Mutating an antibody against a Bacilli UPF0342 protein

Target, the UPF0342 protein GCM10011391_23900: MANLYDIAYSLEKAIRESNEYGALKTAHEAIEKDESAKQLFDSFRELQMSLQQKQMQGEQLSEDEANQANQQFQLVQQHPTISKLLVAEQHMSTVLSDVNKIIAQPLEELYTAADDNSVN

Starting Fv, with its heavy chain (HC) and light chain (LC) each numbered sequentially: VH: QVQLVQSGAEVKKPGSSVKVSCKASGGIFSDLDISWVRQAPGQGLEWMGGIIVIDGTTNYAQKFQGRVTITADESTSTAYMELSSLRSEDTAVYYCARLFYLSLFKYFFDVWGQGTMVTVSS VL: QSVLTQPPSVSGAPGQRVTISCTGGNSYLGFDGYIHWYQQLPGAAPKLLIYGGSVRQSGVPDRFSGSQSGTSASLAITGLQADDEADYYCQSGSGSGKYQFFGGGTQLTVL

Modelled complex:
């Protein structure tokens, strides 16, 4: 029997070789090659992190902050290079969530048997 | 900006099928994740399913599994929802909506079509 | 089966504050952790108000606010106006993003 850590490292290798990871890596490389895309993306990520911190602290966004967030969303979703990264992140997130659900299944069975008819 | 425009109202008989179109503009169609949401008269919003256009992956709510088919045509930038074996309780307004993903905030519907009324009556 | 529970109706007088709750069931079953809010005016398509629990969409007045703690979220409307009379929906997805769920909706009446 392989131990859990050997299997976990095999999973890491499979993720690195996946189409979803490859697409994500390619999208990051494309942004690094485009200085204006990189600057816009970095600003977008800094804004996202700032908003997450405010949400964790229970703070409300000002009207100016909400407008800035929505302007950044409009810019990034229209940008052909950045929008490809956002799509790749979505696909990778789905893979990781699916894998995590499989891994957690034994625990979910112990704690959620009464909710078997819930939608996944 | 992304805009979604739907086909016109339909009147159908029980047992038939309906296919509603949703034409996208103002963005890159292959990057879109399009869902269909219906609303029967006086009722709430009901998610039916969606399609990830780039690879054609579909997911359907259990209630509609086997009756709904969602497709996309990249050459016309149009998504379609087909509901078969129609019953009177399928009378509703059918919306298409863009499901947007951000790693921070997950999934939300930021753009909606105008809705398509489908009436099922004898 | 409703993953998200909302009161069927709320009411308030002009100028008052109202809140609309949205409570998730079992977050361990793949609730993605964020609740979003939509306004549906009579005869109209739904419109995004609040995403990520608390971020107002562009063009939404600051008298609309959202808060979220765990699987419970609240939409607050202050300075209530007649034009706020609408149905309000919360929405969230499964952890994988494959499935989406709306609350049952809340009818807001302005008296």
């Amino acid at each position: 029997m392989a131990n859990l850590y050997d299997i976990a490292y095999s999973l890491e290798k499979a993720i690195r070789e996946s189409n979803e990871y490859g697409a994500l890596k390619t999208a990051h490389e494309a942004i690094e090659k485009d200085e204006s895309a990189k600057q816009l993306f970095d600003s977008f990520r800094e804004l996202q992190m700032s908003l997450q911190q405010k949400q964790m602290q229970g703070e409300q966004l000002s009207e100016d902050e909400a407008n800035q967030a929505n302007q950044q969303f409009q810019l990034v979703q229209q940008h052909p290079t950045i929008s490809k990264l956002l799509v790749a992140e979505q696909h990778m997130s789905t893979v990781l969530s699916d894998v995590n659900k499989i891994i957690a299944q034994p625990l979910e069975e112990l704690y959620t048997a009464a909710d078997d008819n819930s939608v996944n | 900006q992304v805009q979604l425009v739907q086909s016109g109202a339909e009147v159908k008989k029980p047992g038939s099928s309906v296919k509603v179109s949703c034409k996208a503009s103002g963005g890159i169609f292959s990057d879109l994740d399009i869902s269909w949401v219906r609303q029967a008269p006086g009722q709430g919003l009901e998610w039916m399913g969606g399609i990830i256009v780039i690879d054609g992956t579909t997911n359907y709510a259990q209630k509609f599994q086997g009756r709904v088919t969602i497709t996309a045509d990249e050459s016309t930038s149009t998504a379609y929802m087909e509901l078969s074996s129609l019953r009177s309780e399928d009378t509703a307004v059918y919306y298409c909506a863009r499901l947007f993903y951000l790693s921070l905030f997950k999934y939300f519907f930021d753009v909606w079509g105008q809705g398509t009324m489908v009436t099922v009556s004898s | 089966q409703s993953v998200l529970t909302q009161p069927p109706s709320v009411s308030g007088a002009p100028g008052q504050r109202v809140t609309i709750s949205c409570t998730g069931g079992n977050s361990y079953l793949g609730f993605d952790g964020y609740i979003h809010w939509y306004q549906q005016l009579p005869g109209a398509a739904p419109k995004l108000l609040i995403y990520g629990g608390s971020v107002r969409q562009s063009g939404v007045p600051d008298r609309f606010s959202g808060s979220q703690s765990g699987t419970s979220a609240s939409l607050a409307i202050t300075g209530l106006q007649a034009d706020d009379e609408a149905d309000y929906y919360c929405q969230s997805g499964s952890g994988s993003g494959k499935y989406q769920f709306f609350g049952g909706g809340t009818q807001l009446t302005v008296l």

All structures and outcomes here come from a prediction model, and real binding may differ.

1. The first variant carried HC Leu104Tyr in CDR-H3, where leucine lay against target Gln48 and Gln52. It ranked about level with the starting design, which remained the reference. Tyrosine kept both contacts and reached target Met49, suggesting room for a ring but little benefit from it.

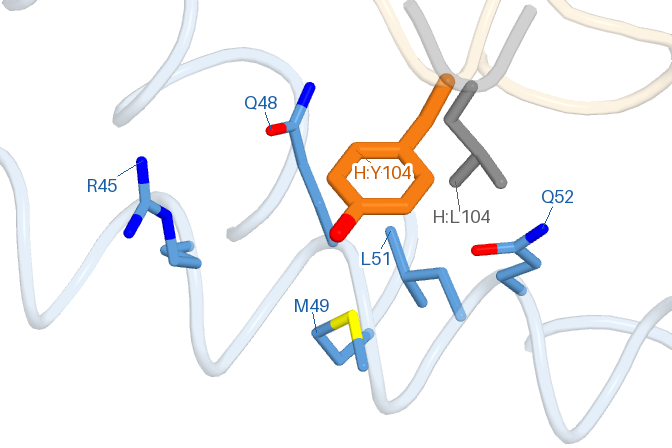
HC Leu104Tyr near target Gln48, Met49 and Gln52, with the old side chain in gray, the new one in orange and target residues in blue. Only one of the repeated predictions is pictured each time, with dashes for its possible hydrogen bonds; some don't hold up in repeat predictions, and the text doesn't count them.

2. HC Phe100Thr was combined with LC Tyr34Asn, Tyr51His and Tyr99Thr. HC Phe100 had touched target Gln77, while LC Tyr51 hydrogen-bonded to target Asn70 and rested on Phe73. LC Tyr34 grazed target Gln55, and LC Tyr99 had no stable partner. Predicted affinity fell sharply, and the variant was dropped. The model could not place it reliably, perhaps because so much aromatic surface disappeared at once.

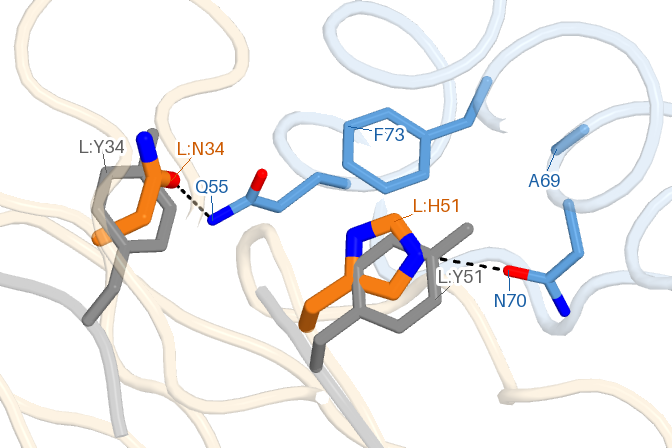
LC Tyr51His and Tyr34Asn with target Gln55, Asn70 and Phe73.

3. HC Asp31Asn neutralized a CDR-H1 residue that hydrogen-bonded to target Ser83, formed a salt bridge with Lys84 and touched Val87. This variant ranked higher and became the reference. Asparagine kept the Ser83 and Val87 contacts, and the LC Gly66 backbone gained a hydrogen bond to target Gln60. The salt bridge was apparently dispensable, though the contacts do not clearly explain the gain.

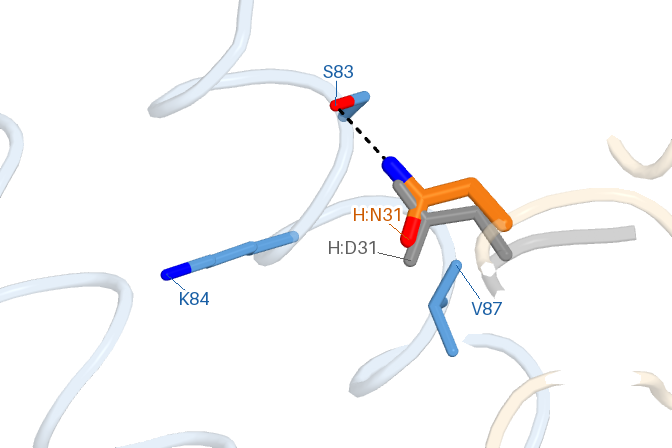
HC Asp31Asn beside target Ser83, Lys84 and Val87.

4. CDR-H3 next received HC Ser103Val, Leu104Tyr, Phe105Val and Tyr107Gly. The old residues had, respectively, hydrogen-bonded to target Arg45 and touched Gln48 and Gln52, Leu51, and Gln90. Predicted affinity rose, and all four mutations were kept. HC Val103 met target Glu89 and HC Tyr104 lay against target Gln48 and Met49, while HC Val105 and Gly107 made no lasting contact. The loop may have settled better with less bulk, but no single mutation could be credited.

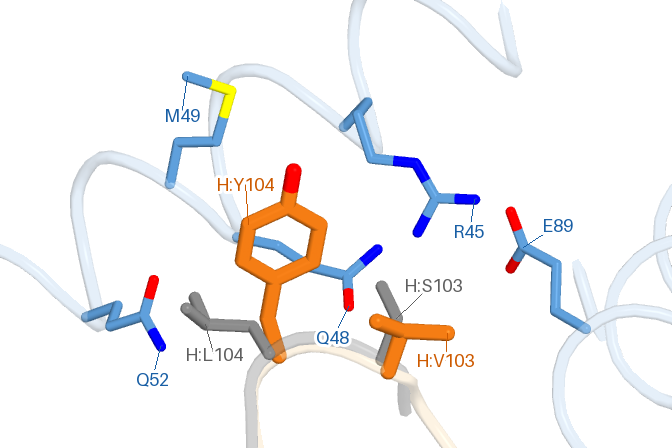
HC Leu104Tyr and Ser103Val among target Arg45, Gln48, Met49, Gln52 and Glu89.

5. HC Asp33Thr, Leu102Phe and Lys106Pro were tested together. HC Asp33 had hydrogen-bonded to target Gln90, HC Leu102 sat against target Phe44, Phe73 and Leu86, and HC Lys106 brushed target Ser93. The variant ranked far worse and was discarded. With no dependable model of the complex, a lost hydrogen bond, a crowded ring and a proline-stiffened loop were all possible causes.

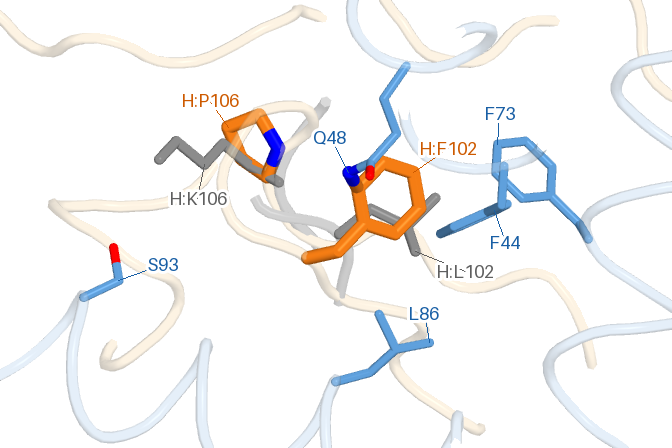
HC Leu102Phe and Lys106Pro with target Phe44, Phe73, Leu86 and Ser93.

6. HC Leu102Tyr alone altered the residue facing the hydrophobic patch of target Phe44, Phe73 and Leu86. Predicted affinity dropped steeply, so leucine stayed. Tyrosine touched target Phe44 and Gln48 but neither Phe73 nor Leu86. Its rigid ring was probably too large to fit comfortably there.

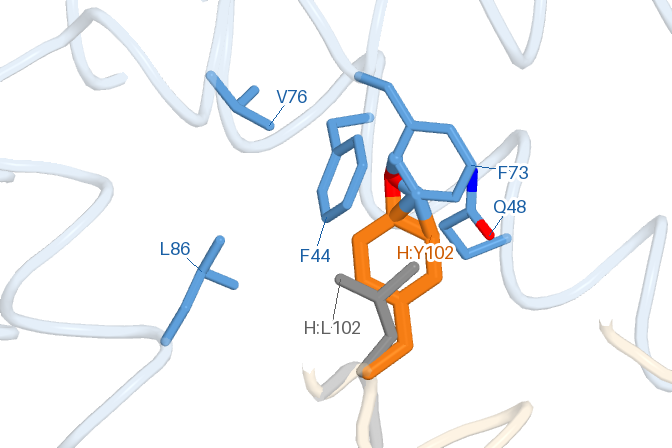
HC Leu102Tyr near target Phe44, Gln48, Phe73 and Leu86.

7. This variant joined HC Asp33Gln with LC Gly33Thr and Lys98Arg. HC Asp33 had bonded to target Gln90, LC Gly33 skimmed target Gln55, and LC Lys98 touched target Thr94 and paired with Asp98. It ranked better and replaced the reference. HC Gln33 and LC Arg98 preserved their predecessors' interactions, while LC Thr33 had no regular partner. HC Ile52 shifted from target His91 to Val87, HC Val103 reached target Ser93, and HC Asn31 lost its Ser83 hydrogen bond. The longer polar side chains may have allowed a better fit, though neither was tested alone.

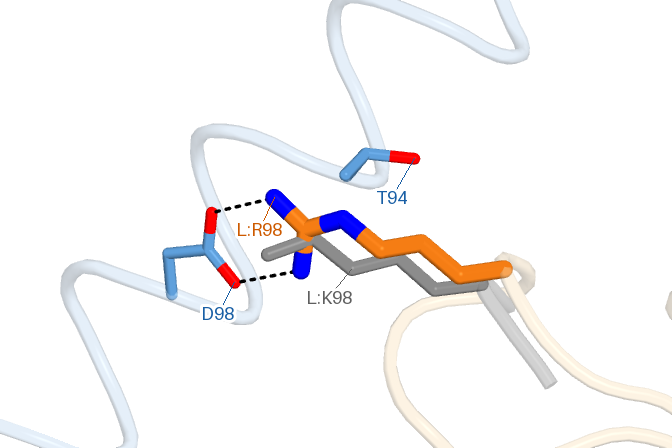
LC Lys98Arg with target Thr94 and Asp98.

8. LC Ser96Leu changed a CDR-L3 residue whose backbone hydrogen-bonded to target Thr94. The result ranked much lower and was set aside. Leucine pressed against target Ser93 and Ser97, and the backbone bond vanished. Its bulk likely kept the loop from approaching the helix closely.

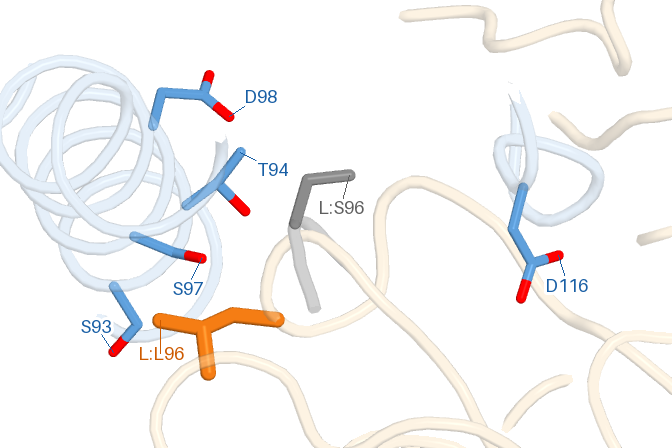
LC Ser96Leu near target Ser93, Thr94 and Ser97.

9. In CDR-L1, LC Tyr34Pro replaced a ring lying against target Gln55. Predicted affinity held roughly steady, and the reference was unchanged. Proline touched the same glutamine, so this contact apparently did not need an aromatic side chain.

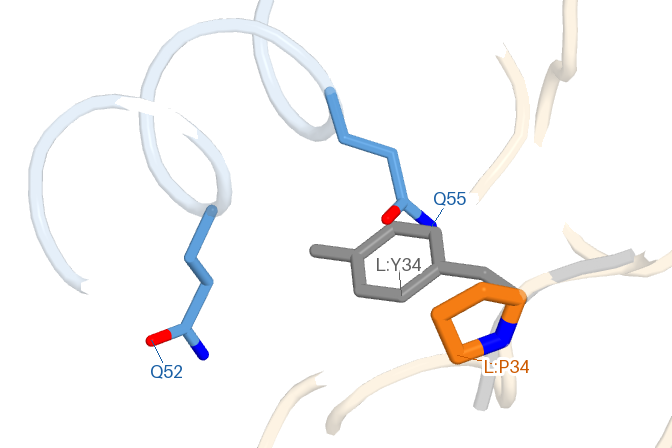
LC Tyr34Pro beside target Gln52 and Gln55.

10. LC Tyr28Arg, Tyr34Ile and Gly95Leu came next. LC Tyr28 had no consistent contact, LC Tyr34 touched target Gln55, and the LC Gly95 backbone bonded to target Ser97. The ranking hardly moved, and none was retained. LC Arg28 only grazed target Tyr111 and Asp115, LC Ile34 left Gln55, and LC Leu95 brushed Ser97 without the bond. These positions may be tolerant, or new contacts, such as HC Tyr104 with target Arg45, may have offset the losses.

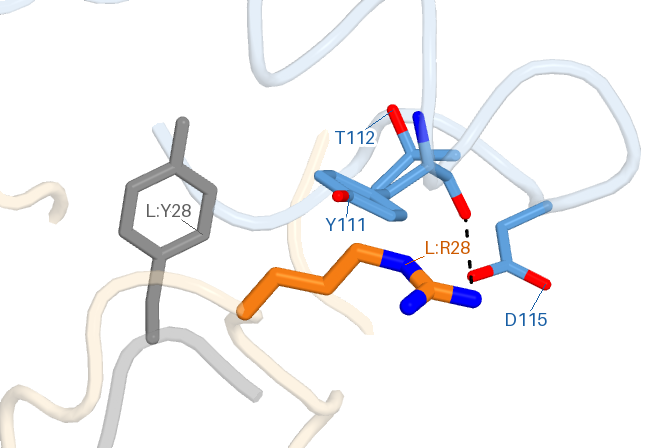
LC Tyr28Arg near target Tyr111 and Asp115, with the old binder overlaid on the new pose.

11. HC Tyr101Leu exchanged the CDR-H3 ring resting on target Gln90 for a branched side chain. A large fall in predicted affinity followed, and tyrosine was retained. Leucine still touched Gln90, so the contacts did not explain the loss. The flat ring may cover the glutamine better or support the loop's shape.

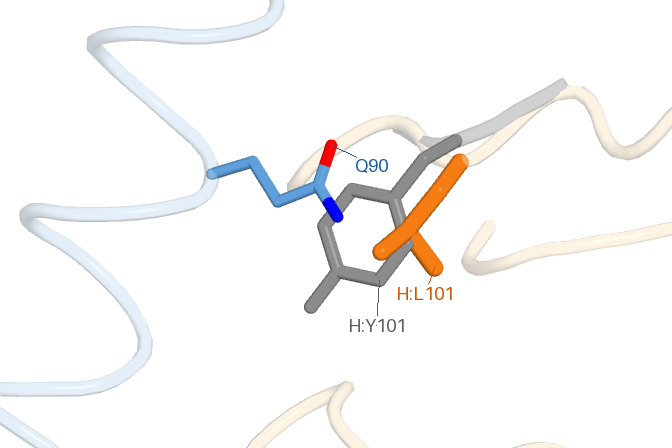
HC Tyr101Leu against target Gln90.

12. HC Leu102Asn was paired with LC Tyr34Pro. The leucine had been touching target Phe44 and Phe73, and the tyrosine target Gln55. The pair ranked higher and became the reference. HC Asn102 kept the Phe44 contact and hydrogen-bonded to target Gln48, while HC Phe100 gained target Phe44 and Val76. LC Pro34 still touched Gln55. Since the proline alone had changed little, asparagine probably drove the gain, perhaps by securing a polar partner while leaving the hydrophobic patch to HC Phe100.

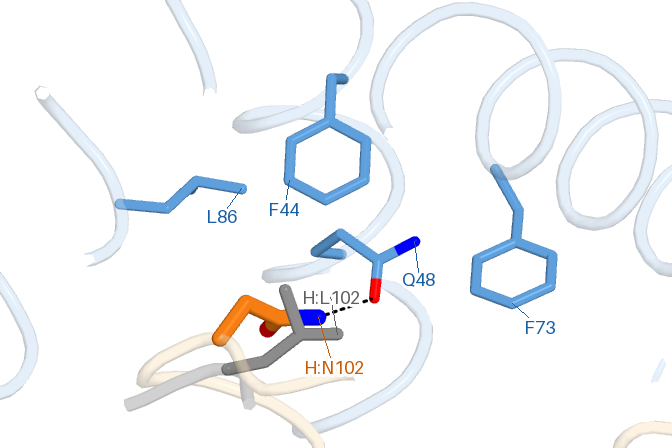
HC Leu102Asn with target Phe44, Gln48, Phe73 and Leu86.

13. HC Asn102Lys accompanied LC Leu29Ile, Tyr51Asp and Ser96Gly. The old residues had engaged target Phe44 and Gln48, Asn100, Asn70, and Thr94, respectively. Predicted affinity plunged, and the reference stood. No trustworthy binding arrangement emerged. Placing new charges at two hydrogen-bonding positions may have been costly, but the mutations could not be judged separately.

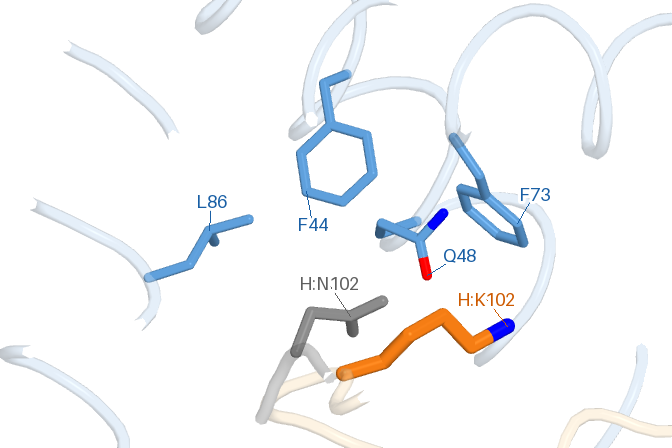
HC Asn102Lys near target Phe44, Gln48, Phe73 and Leu86.

14. HC Val53Pro altered a CDR-H2 residue with no persistent target contact. This variant ranked lower and was not kept. Proline made no contact either, but neighboring HC Ile54 lost target Ser83 and Lys84, and HC Asn31 lost a hydrogen bond to the target Gln77 backbone. Proline probably distorted the loop, outweighing a new bond between HC Lys106 and target Ser93.

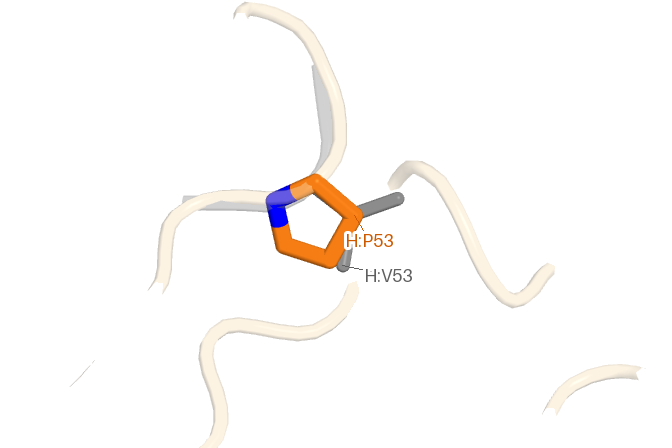
HC Val53Pro, with no target residue near enough to be drawn.

15. HC Gln33Ile was combined with two reversions, HC Asn102Leu and LC Arg98Lys. HC Gln33 had bonded to target Gln90, HC Asn102 bonded to target Gln48 and touched Phe44, and LC Arg98 engaged target Thr94 and Asp98. The variant ranked far below the reference and was rejected. LC Lys98 kept the salt bridge, HC Leu102 returned to the hydrophobic patch, and HC Ile33 merely touched Gln90. Losing the hydrogen bonds to both target glutamines was a plausible cause.

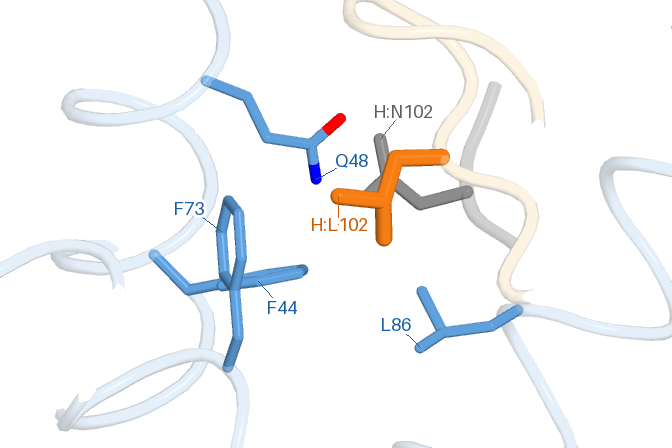
HC Asn102Leu with target Phe44, Gln48, Phe73 and Leu86.

Variant 12, which carried forward the mutations of variants 3, 4 and 7, was the best overall. It ranked far above the start and had a confidently predicted interface: VH: QVQLVQSGAEVKKPGSSVKVSCKASGGIFSNLQISWVRQAPGQGLEWMGGIIVIDGTTNYAQKFQGRVTITADESTSTAYMELSSLRSEDTAVYYCARLFYNVYVKGFFDVWGQGTMVTVSS VL: QSVLTQPPSVSGAPGQRVTISCTGGNSYLGFDTPIHWYQQLPGAAPKLLIYGGSVRQSGVPDRFSGSQSGTSASLAITGLQADDEADYYCQSGSGSGRYQFFGGGTQLTVL

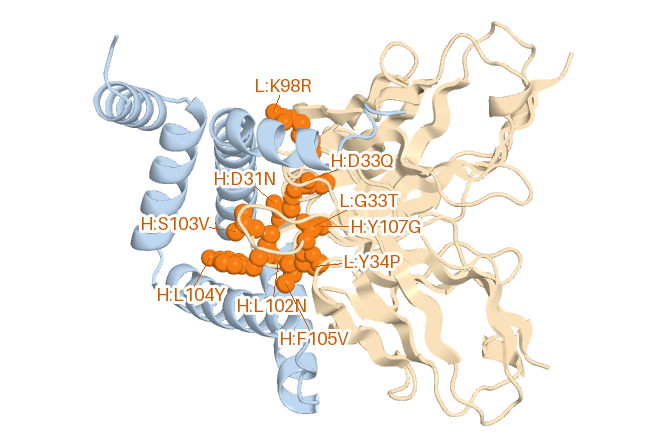
The final complex, with the target in pale blue, the binder in pale orange and side chains that differ from the start as orange spheres.

The predictions favor an interface built around CDR-H3. An aromatic HC Phe100 covers target Phe44, Phe73, Val76 and Leu86, HC Tyr101 rests on target Gln90, and a compact, polar HC Asn102 bonds to target Gln48. HC 104 accepts leucine or tyrosine, and a neutral amide suits HC 31.

Around this core, the favored designs keep a hydrogen-bonding side chain at HC 33 for target Gln90, LC Tyr51 for target Asn70, and a positive charge at LC 98 for target Asp98, although these positions were only changed alongside others. A small serine at LC 96 preserves the backbone bond to target Thr94, whereas LC 34 is permissive. The model disfavors large side chains at HC 102 and LC 96, loss of the ring at HC 101, and proline at HC 53.